Editing a nanobody against the Holliday junction resolvase RecU

The surface this nanobody covers is a largely helical face of RecU from Staphylococcaceae, together with a neighboring loop near the end of the target's chain. Every structure described here is a computer model, and every binding outcome is a prediction drawn from such models.

Target sequence: MAVRNVNTSNRGKWLEDAITACNRMYSLKGVAQIDKIATPMKPKSRSGQVIGAKYTEKSTVDFVGTLKGGRSIAFDTKQCKAPRMPLTNIKQHQIDYLTKVHELGGEAFLLILFTTENELYKLDISQLNVLGKELTRQSIPLQWFRDNLEPIRSGNGVIYDYLEGLVD

Starting binder: QVQLQESGGGLVQAGGSLRLSCAASGSIFGFILIGWYRQAPGKEREFVAGINGDGETKYADSVKGRFTISRDNDTVYLQMNSLKPEDTAVYYCAAVERPGGGGGRDELYWGQGTQVTVSS

Residues are numbered sequentially along each chain, not by an antibody scheme. Each step edits the parent, meaning the best design so far, and is compared with it. Only an improvement replaces the parent.

1. Does G to S at position 53, in the binder's CDR2, weaken or strengthen the predicted association? It strengthens it, and the edit is kept. Neither side chain has a steady contact with the target, but the binder's neighboring N52 gains a hydrogen bond to target D17, and its L108 now touches target M25. Serine allows fewer backbone conformations than glycine, so it may help indirectly by steadying the loop.

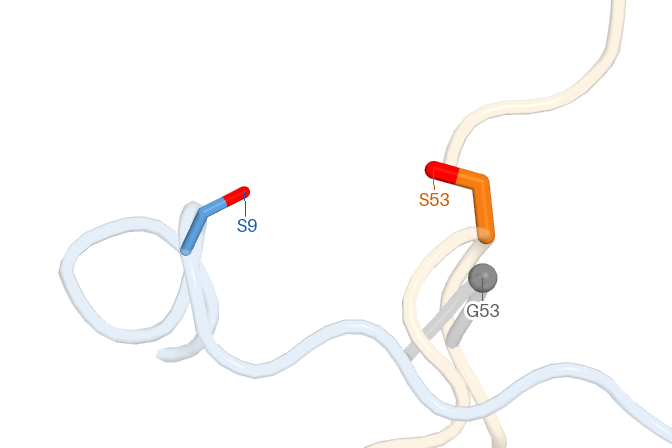
G to S at binder position 53, with the old side chain in gray, the new one in orange and target S9 in blue. These views use one predicted model apiece and draw its polar contacts as dashes; only those that persist from model to model count as bonds in the text.

2. Is N to S at position 52 in CDR2, with V to Y at position 96 in CDR3, a gain or a loss? Seemingly a large loss in predicted binding. The binder's S52 still lies against target W14 but lacks asparagine's hydrogen bond to target D17, perhaps because serine is too short. Its Y96 touches target A21, as valine does. Binder L33 also loses target D17, and binder L108 loses target R24. This pair alone cannot show which edit is responsible.

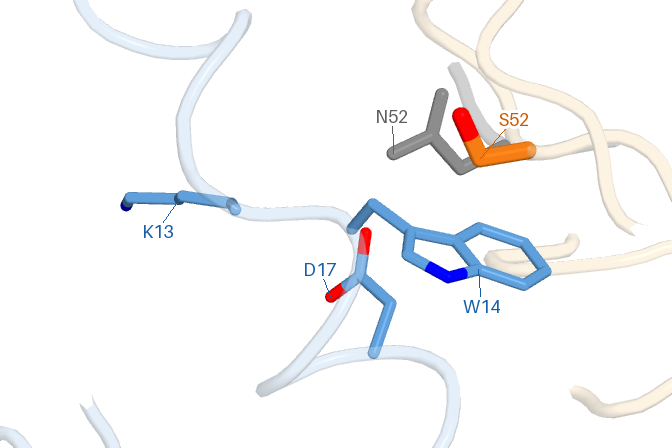
N to S at binder position 52, with target K13, W14 and D17.

3. Where does K to M at position 58 in CDR2, with L to W at position 108 in CDR3, land relative to the parent? Below it in predicted binding. Binder M58 keeps target W14 and Y160 and adds N118. Binder W108 keeps target R24 and M25 and adds A21 and L28, while binder L33 loses target D17. Both new side chains touch more of the target, so added contact is evidently no guarantee of improvement.

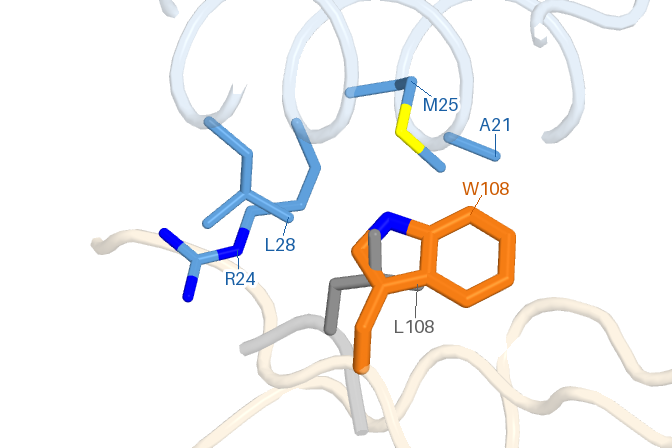
L to W at binder position 108, with target A21, R24, M25 and L28.

4. How is predicted binding affected by I to L at position 32 in CDR1, with I to V at position 51 in CDR2? Negatively. Binder I32 rests against target T20, whereas leucine only grazes target D17. Binder I51 has no steady contact, and valine merely brushes target W14. Leucine branches at a different carbon from isoleucine, which may spoil the fit, though the edits are not separated.

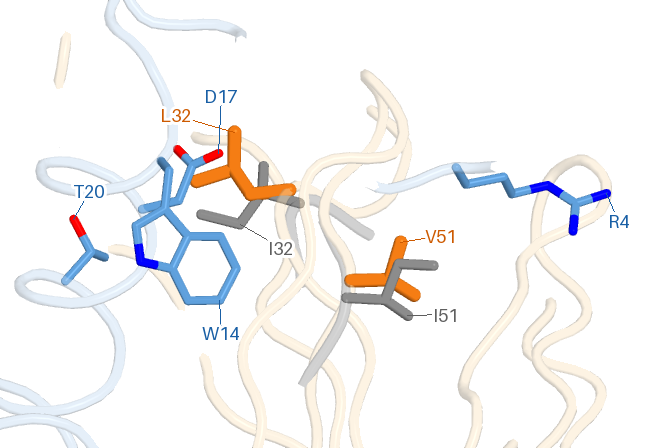
I to L at binder position 32 and I to V at position 51, with target R4, W14, D17 and T20.

5. True or false: G to R at position 55, with K to L at position 58, both in CDR2, costs the binder some affinity. True, the models predict. Binder position 55 has no steady contact either way, and L58 meets target W14 and Y160 just as lysine does. The contacts leave the loss unexplained. It could reflect lysine's missing charge or glycine's missing flexibility.

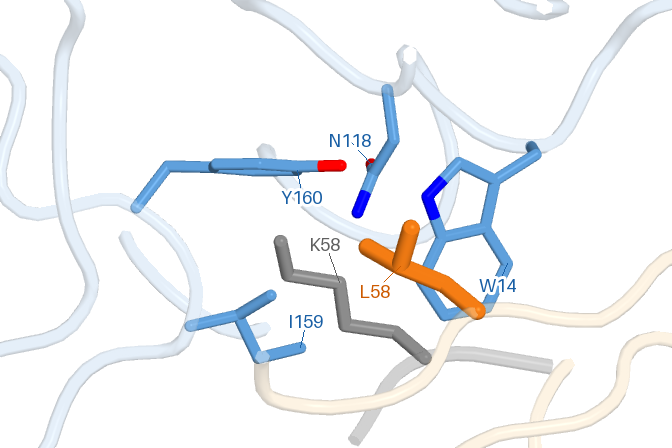
K to L at binder position 58, with target W14, N118, I159 and Y160.

6. Could I to E at position 51 in CDR2, with R to F at position 98 in CDR3, boost affinity? No, predicted binding stays about level, and the parent stands. Phenylalanine removes a positive charge close to the likewise positive target K13, but finds no steady contact of its own. Binder E51 only skims target W14, and binder K58 loses target Y160. Any relief of repulsion may be small or offset.

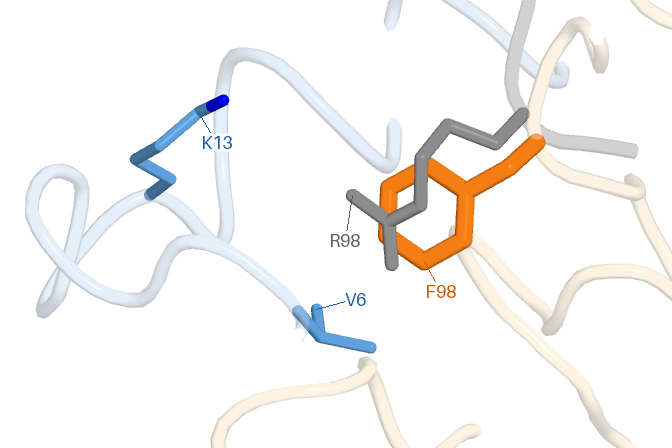
R to F at binder position 98, with target V6 and K13.

7. Does N to M at position 52 weaken or strengthen the predicted association? It weakens it greatly. The parent's asparagine sits against target W14 and hydrogen-bonds to target D17. With methionine, the model settles on no reliable placement of the binder, so new contacts cannot be read. Methionine's side chain cannot donate that hydrogen bond, which is a plausible cause.

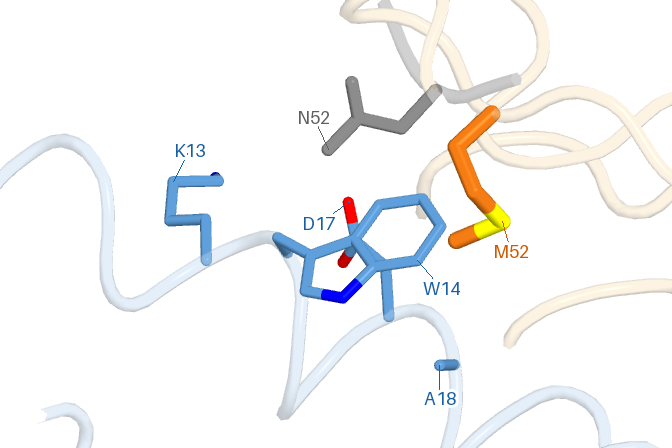
N to M at binder position 52, with target K13, W14, D17 and A18.

8. Is N to S at position 52, on its own, a gain or a loss? A large loss, by prediction. The binder's position again becomes too uncertain to interpret. This edit is therefore enough to account for step 2, leaving the tyrosine there unjudged. Being polar seems insufficient: asparagine probably has the right reach and geometry for target D17.

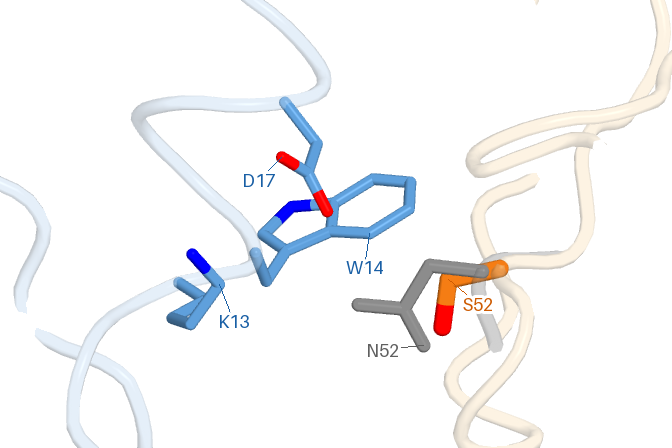
N to S at binder position 52, with target K13, W14 and D17.

9. Where does E to I at position 56, with K to V at position 58, both in CDR2, land against the parent? Its predicted binding falls below. Binder I56 has only a glancing contact with target W14, which glutamate lies against. Binder V58 keeps W14 and trades target Y160 for I159. Framework F47 of the binder gains target V158, but binder L33 and N52 lose their contact and hydrogen bond, respectively, with target D17. Two branched hydrophobic residues may fit less well around W14 than the long, charged pair.

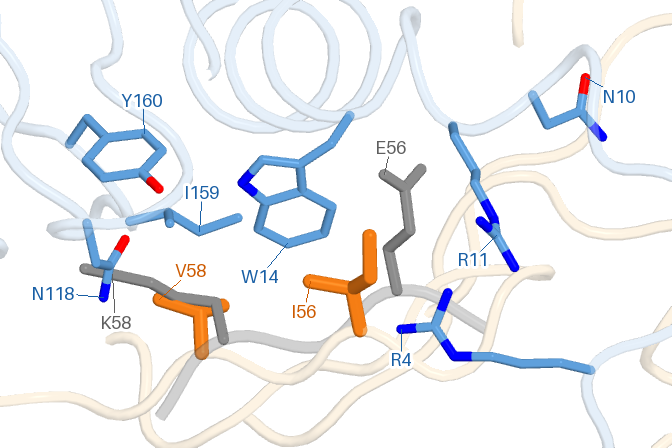
K to V at binder position 58 and E to I at position 56, with target W14, N118, I159 and Y160 among the residues drawn.

10. How is predicted binding affected by V to T at position 96, with L to I at position 108, both in CDR3? Hardly at all, so neither is kept. Binder T96 touches target A21 more lightly than valine does, and binder I108 retains target R24 but loses M25. These near matches in size seem tolerated together.

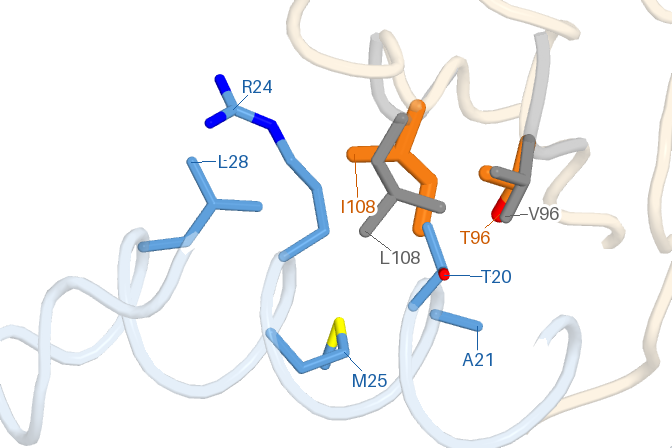
L to I at binder position 108 and V to T at position 96, with target T20, A21, R24, M25 and L28.

11. True or false: K to R at position 58, with G to T at position 104 in CDR3, costs the binder some affinity. False; predicted binding improves, and both edits enter the parent. Binder R58 keeps target W14 but not Y160, and position 104 has no steady contact before or after. Binder L33 gains target A18, while binder L108 loses target R24. Arginine preserves a long, positive side chain, of a kind that often suits a tryptophan ring, and threonine may stiffen a glycine-rich loop. Neither can be credited separately.

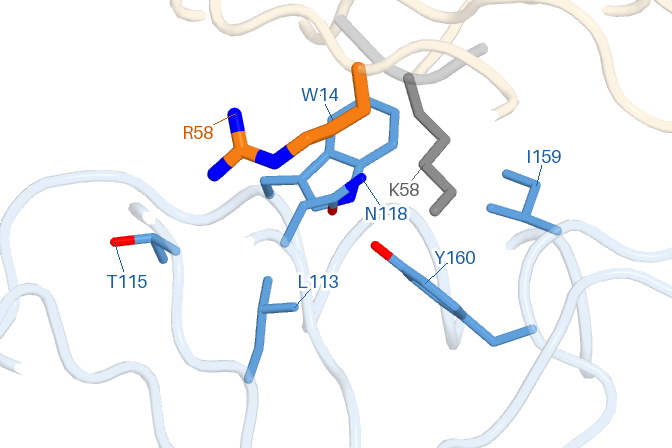
K to R at binder position 58, with target W14, L113, T115, N118, I159 and Y160.

12. Could E to Y at position 56, with D to V at position 106 in CDR3, boost affinity? No, it is predicted to reduce it sharply. In the current parent, binder E56 hydrogen-bonds to the backbone of target K13 and W14. Tyrosine still touches W14 but bonds to target N118 instead. Binder V106 lies against target T20 and R24 without the backbone hydrogen bond that D106 makes to R24. The binder shifts, its N52 losing packing against target D17 and its framework E44 forming a salt bridge with target K29. A carboxylate suits backbone NH groups, so losing E56 may remove an anchor.

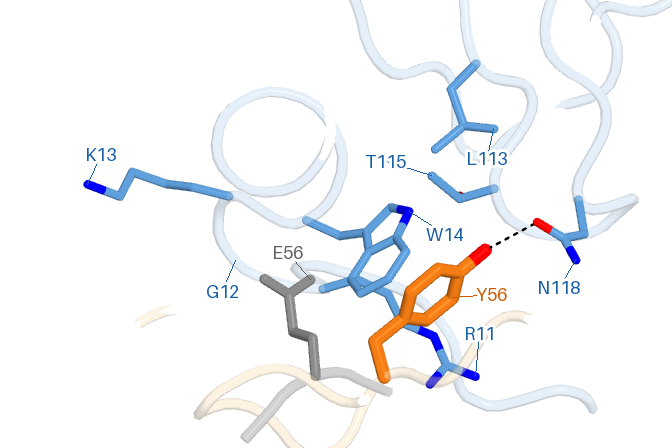
E to Y at binder position 56, with target G12, K13, W14 and N118 among the residues drawn.

13. Does V to T at position 96, with D to V at position 106, weaken or strengthen the predicted association? It strengthens it, and both edits are carried forward. Binder T96 keeps the contact with target A21. Binder V106 retains the backbone hydrogen bond to target R24 and adds packing against T20 and R24, plausibly using their nonpolar carbons. Neither edit is tested alone, but valine's acceptability here points to the tyrosine as the likelier problem in step 12.

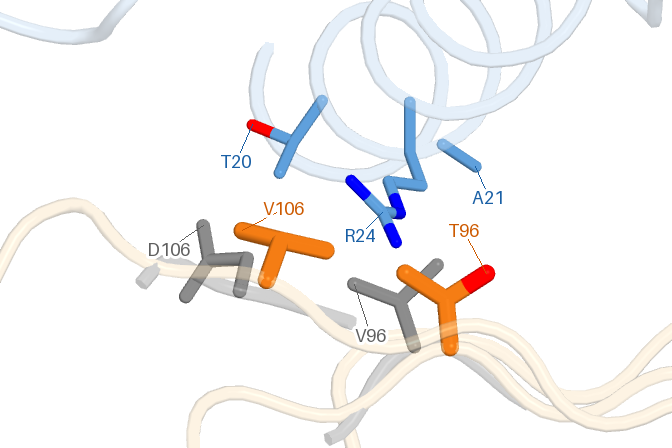
D to V at binder position 106 and V to T at position 96, with target T20, A21 and R24.

14. Is N to I at position 52, with L to I at position 108, a gain or a loss? The prediction is a heavy loss. Binder I52 keeps target W14 but neither touches nor hydrogen-bonds to D17. Binder I108 meets target R24 and M25, where leucine meets M25 and L28. The binder moves, and its L33 loses target W14 and A18. Since I108 is tolerated in step 10, the missing asparagine is the stronger suspect.

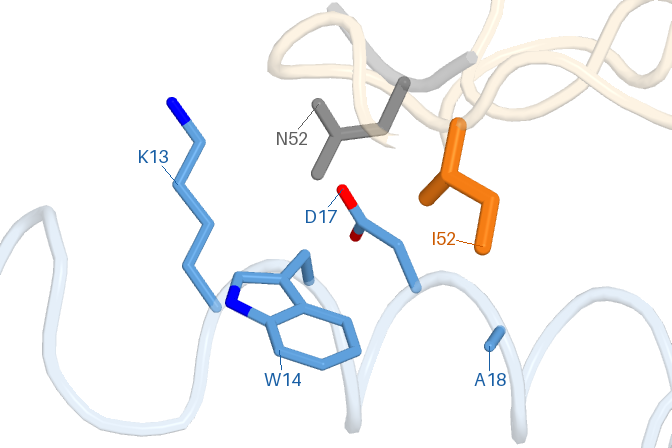
N to I at binder position 52, with target K13, W14, D17 and A18.

15. Where does R to L at position 58, with T to F at position 96, land relative to the parent? Far below it in predicted binding. Binder R58, which in this parent hydrogen-bonds to the backbone of target T115, gives way to a leucine that only packs, against target W14, I159 and Y160. Binder F96 spreads from target A21 to R24 and M25. The binder is displaced, and its framework E44 and R45 lose hydrogen bonds to the backbone of target N156 and G157. The lost arginine bond, the bulky ring or both may be responsible.

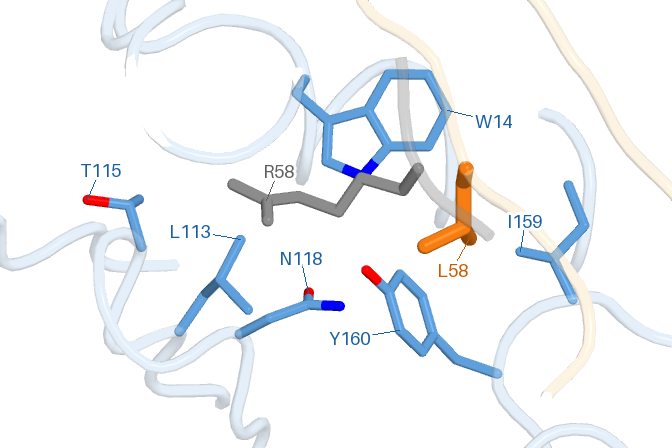
R to L at binder position 58, with target W14, L113, T115, N118, I159 and Y160.

16. How is predicted binding affected by L to Q at position 33 in CDR1? Very negatively. Binder L33 nestles among target W14, D17, A18 and I159, while the glutamine variant yields no trustworthy arrangement of the complex. A polar amide is probably a poor substitute in this largely hydrophobic spot.

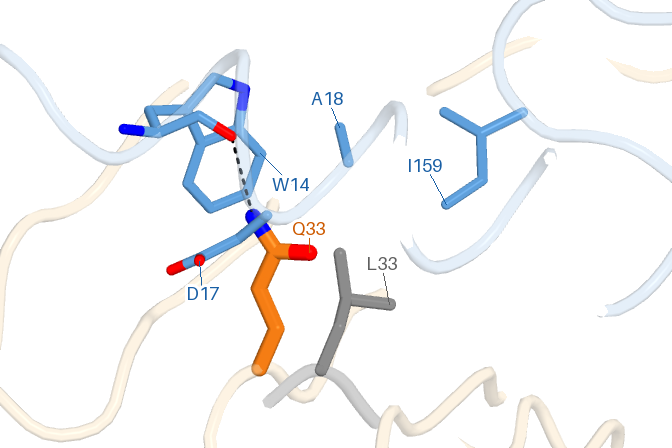
L to Q at binder position 33, with target W14, D17, A18 and I159.

17. True or false: E to R at position 56, with R to Y at position 58, costs the binder some affinity. True, predicted binding drops. Binder R56 still touches target W14 but loses G12 and glutamate's bonds to the backbone of K13 and W14. Binder Y58 bonds to the backbone of target W14 instead of T115, and packs against W14, A18 and I159. The binder shifts, with its L33 losing target W14 and A18. The tyrosine may be competing for leucine's place, and arginine cannot accept hydrogen bonds as glutamate does.

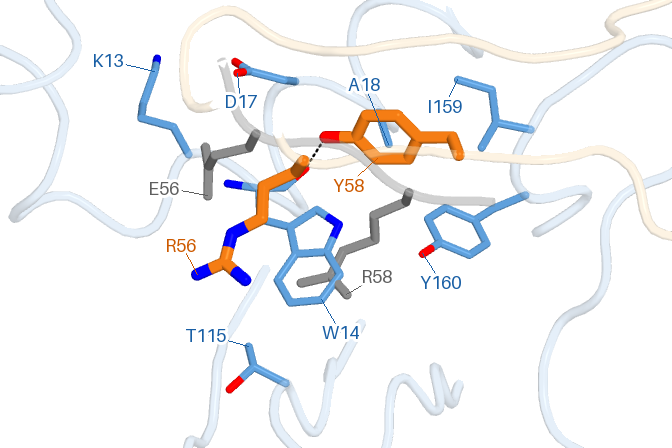
R to Y at binder position 58 and E to R at position 56, with target K13, W14, D17, A18, T115, I159 and Y160.

The best design overall comes from step 13. It carries G to S at position 53, K to R at 58, V to T at 96, G to T at 104 and D to V at 106. Its predicted binding is far better than that of the start, and its interface is modeled with confidence.

Final binder: QVQLQESGGGLVQAGGSLRLSCAASGSIFGFILIGWYRQAPGKEREFVAGINSDGETRYADSVKGRFTISRDNDTVYLQMNSLKPEDTAVYYCAATERPGGGGTRVELYWGQGTQVTVSS

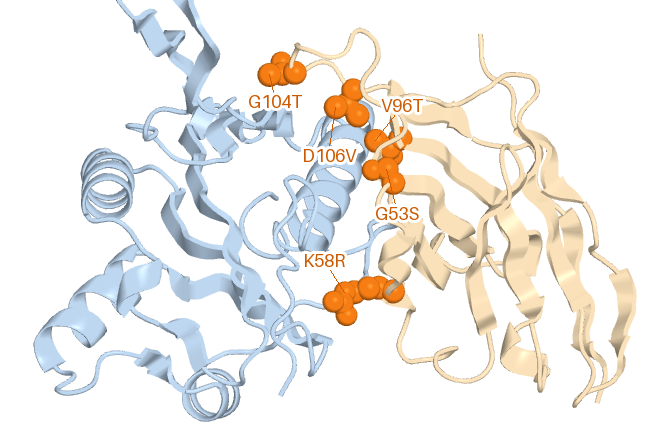
The whole final complex, with the target in pale blue, the binder in pale orange and the side chains that differ from the start as orange spheres.

The predictions favor a binder that fits closely around target W14 and D17. The clearest requirements, supported by single edits, are asparagine at binder position 52, hydrogen-bonding to D17, and a hydrophobic leucine at 33, between W14, A18 and I159. Serine is preferred to glycine at 53. Paired edits suggest keeping glutamate at 56 for the backbone of target K13 and W14, and a long, positive residue at 58, where arginine reaches the backbone of target T115.

Farther along the helical face, the models favor modest side chains: binder T96 over target A21, V106 against T20 and R24, and L108 against M25 and L28. Binder E107 adds a salt bridge to target R24. The binder's framework, never edited here, also contributes: Y37 and W110 meet target M25, F47 meets I159, and E44 and R45 bond to the backbone of N156 and G157.

The predictions argue most strongly against replacing binder N52 or putting a polar residue such as glutamine at 33. With less certainty, they discourage hydrophobic replacements at 56 or 58, reversed charge at 56, and large aromatic rings at 96 or 108. Broader contact is seldom rewarded in these models when it comes at the cost of a well-placed hydrogen bond.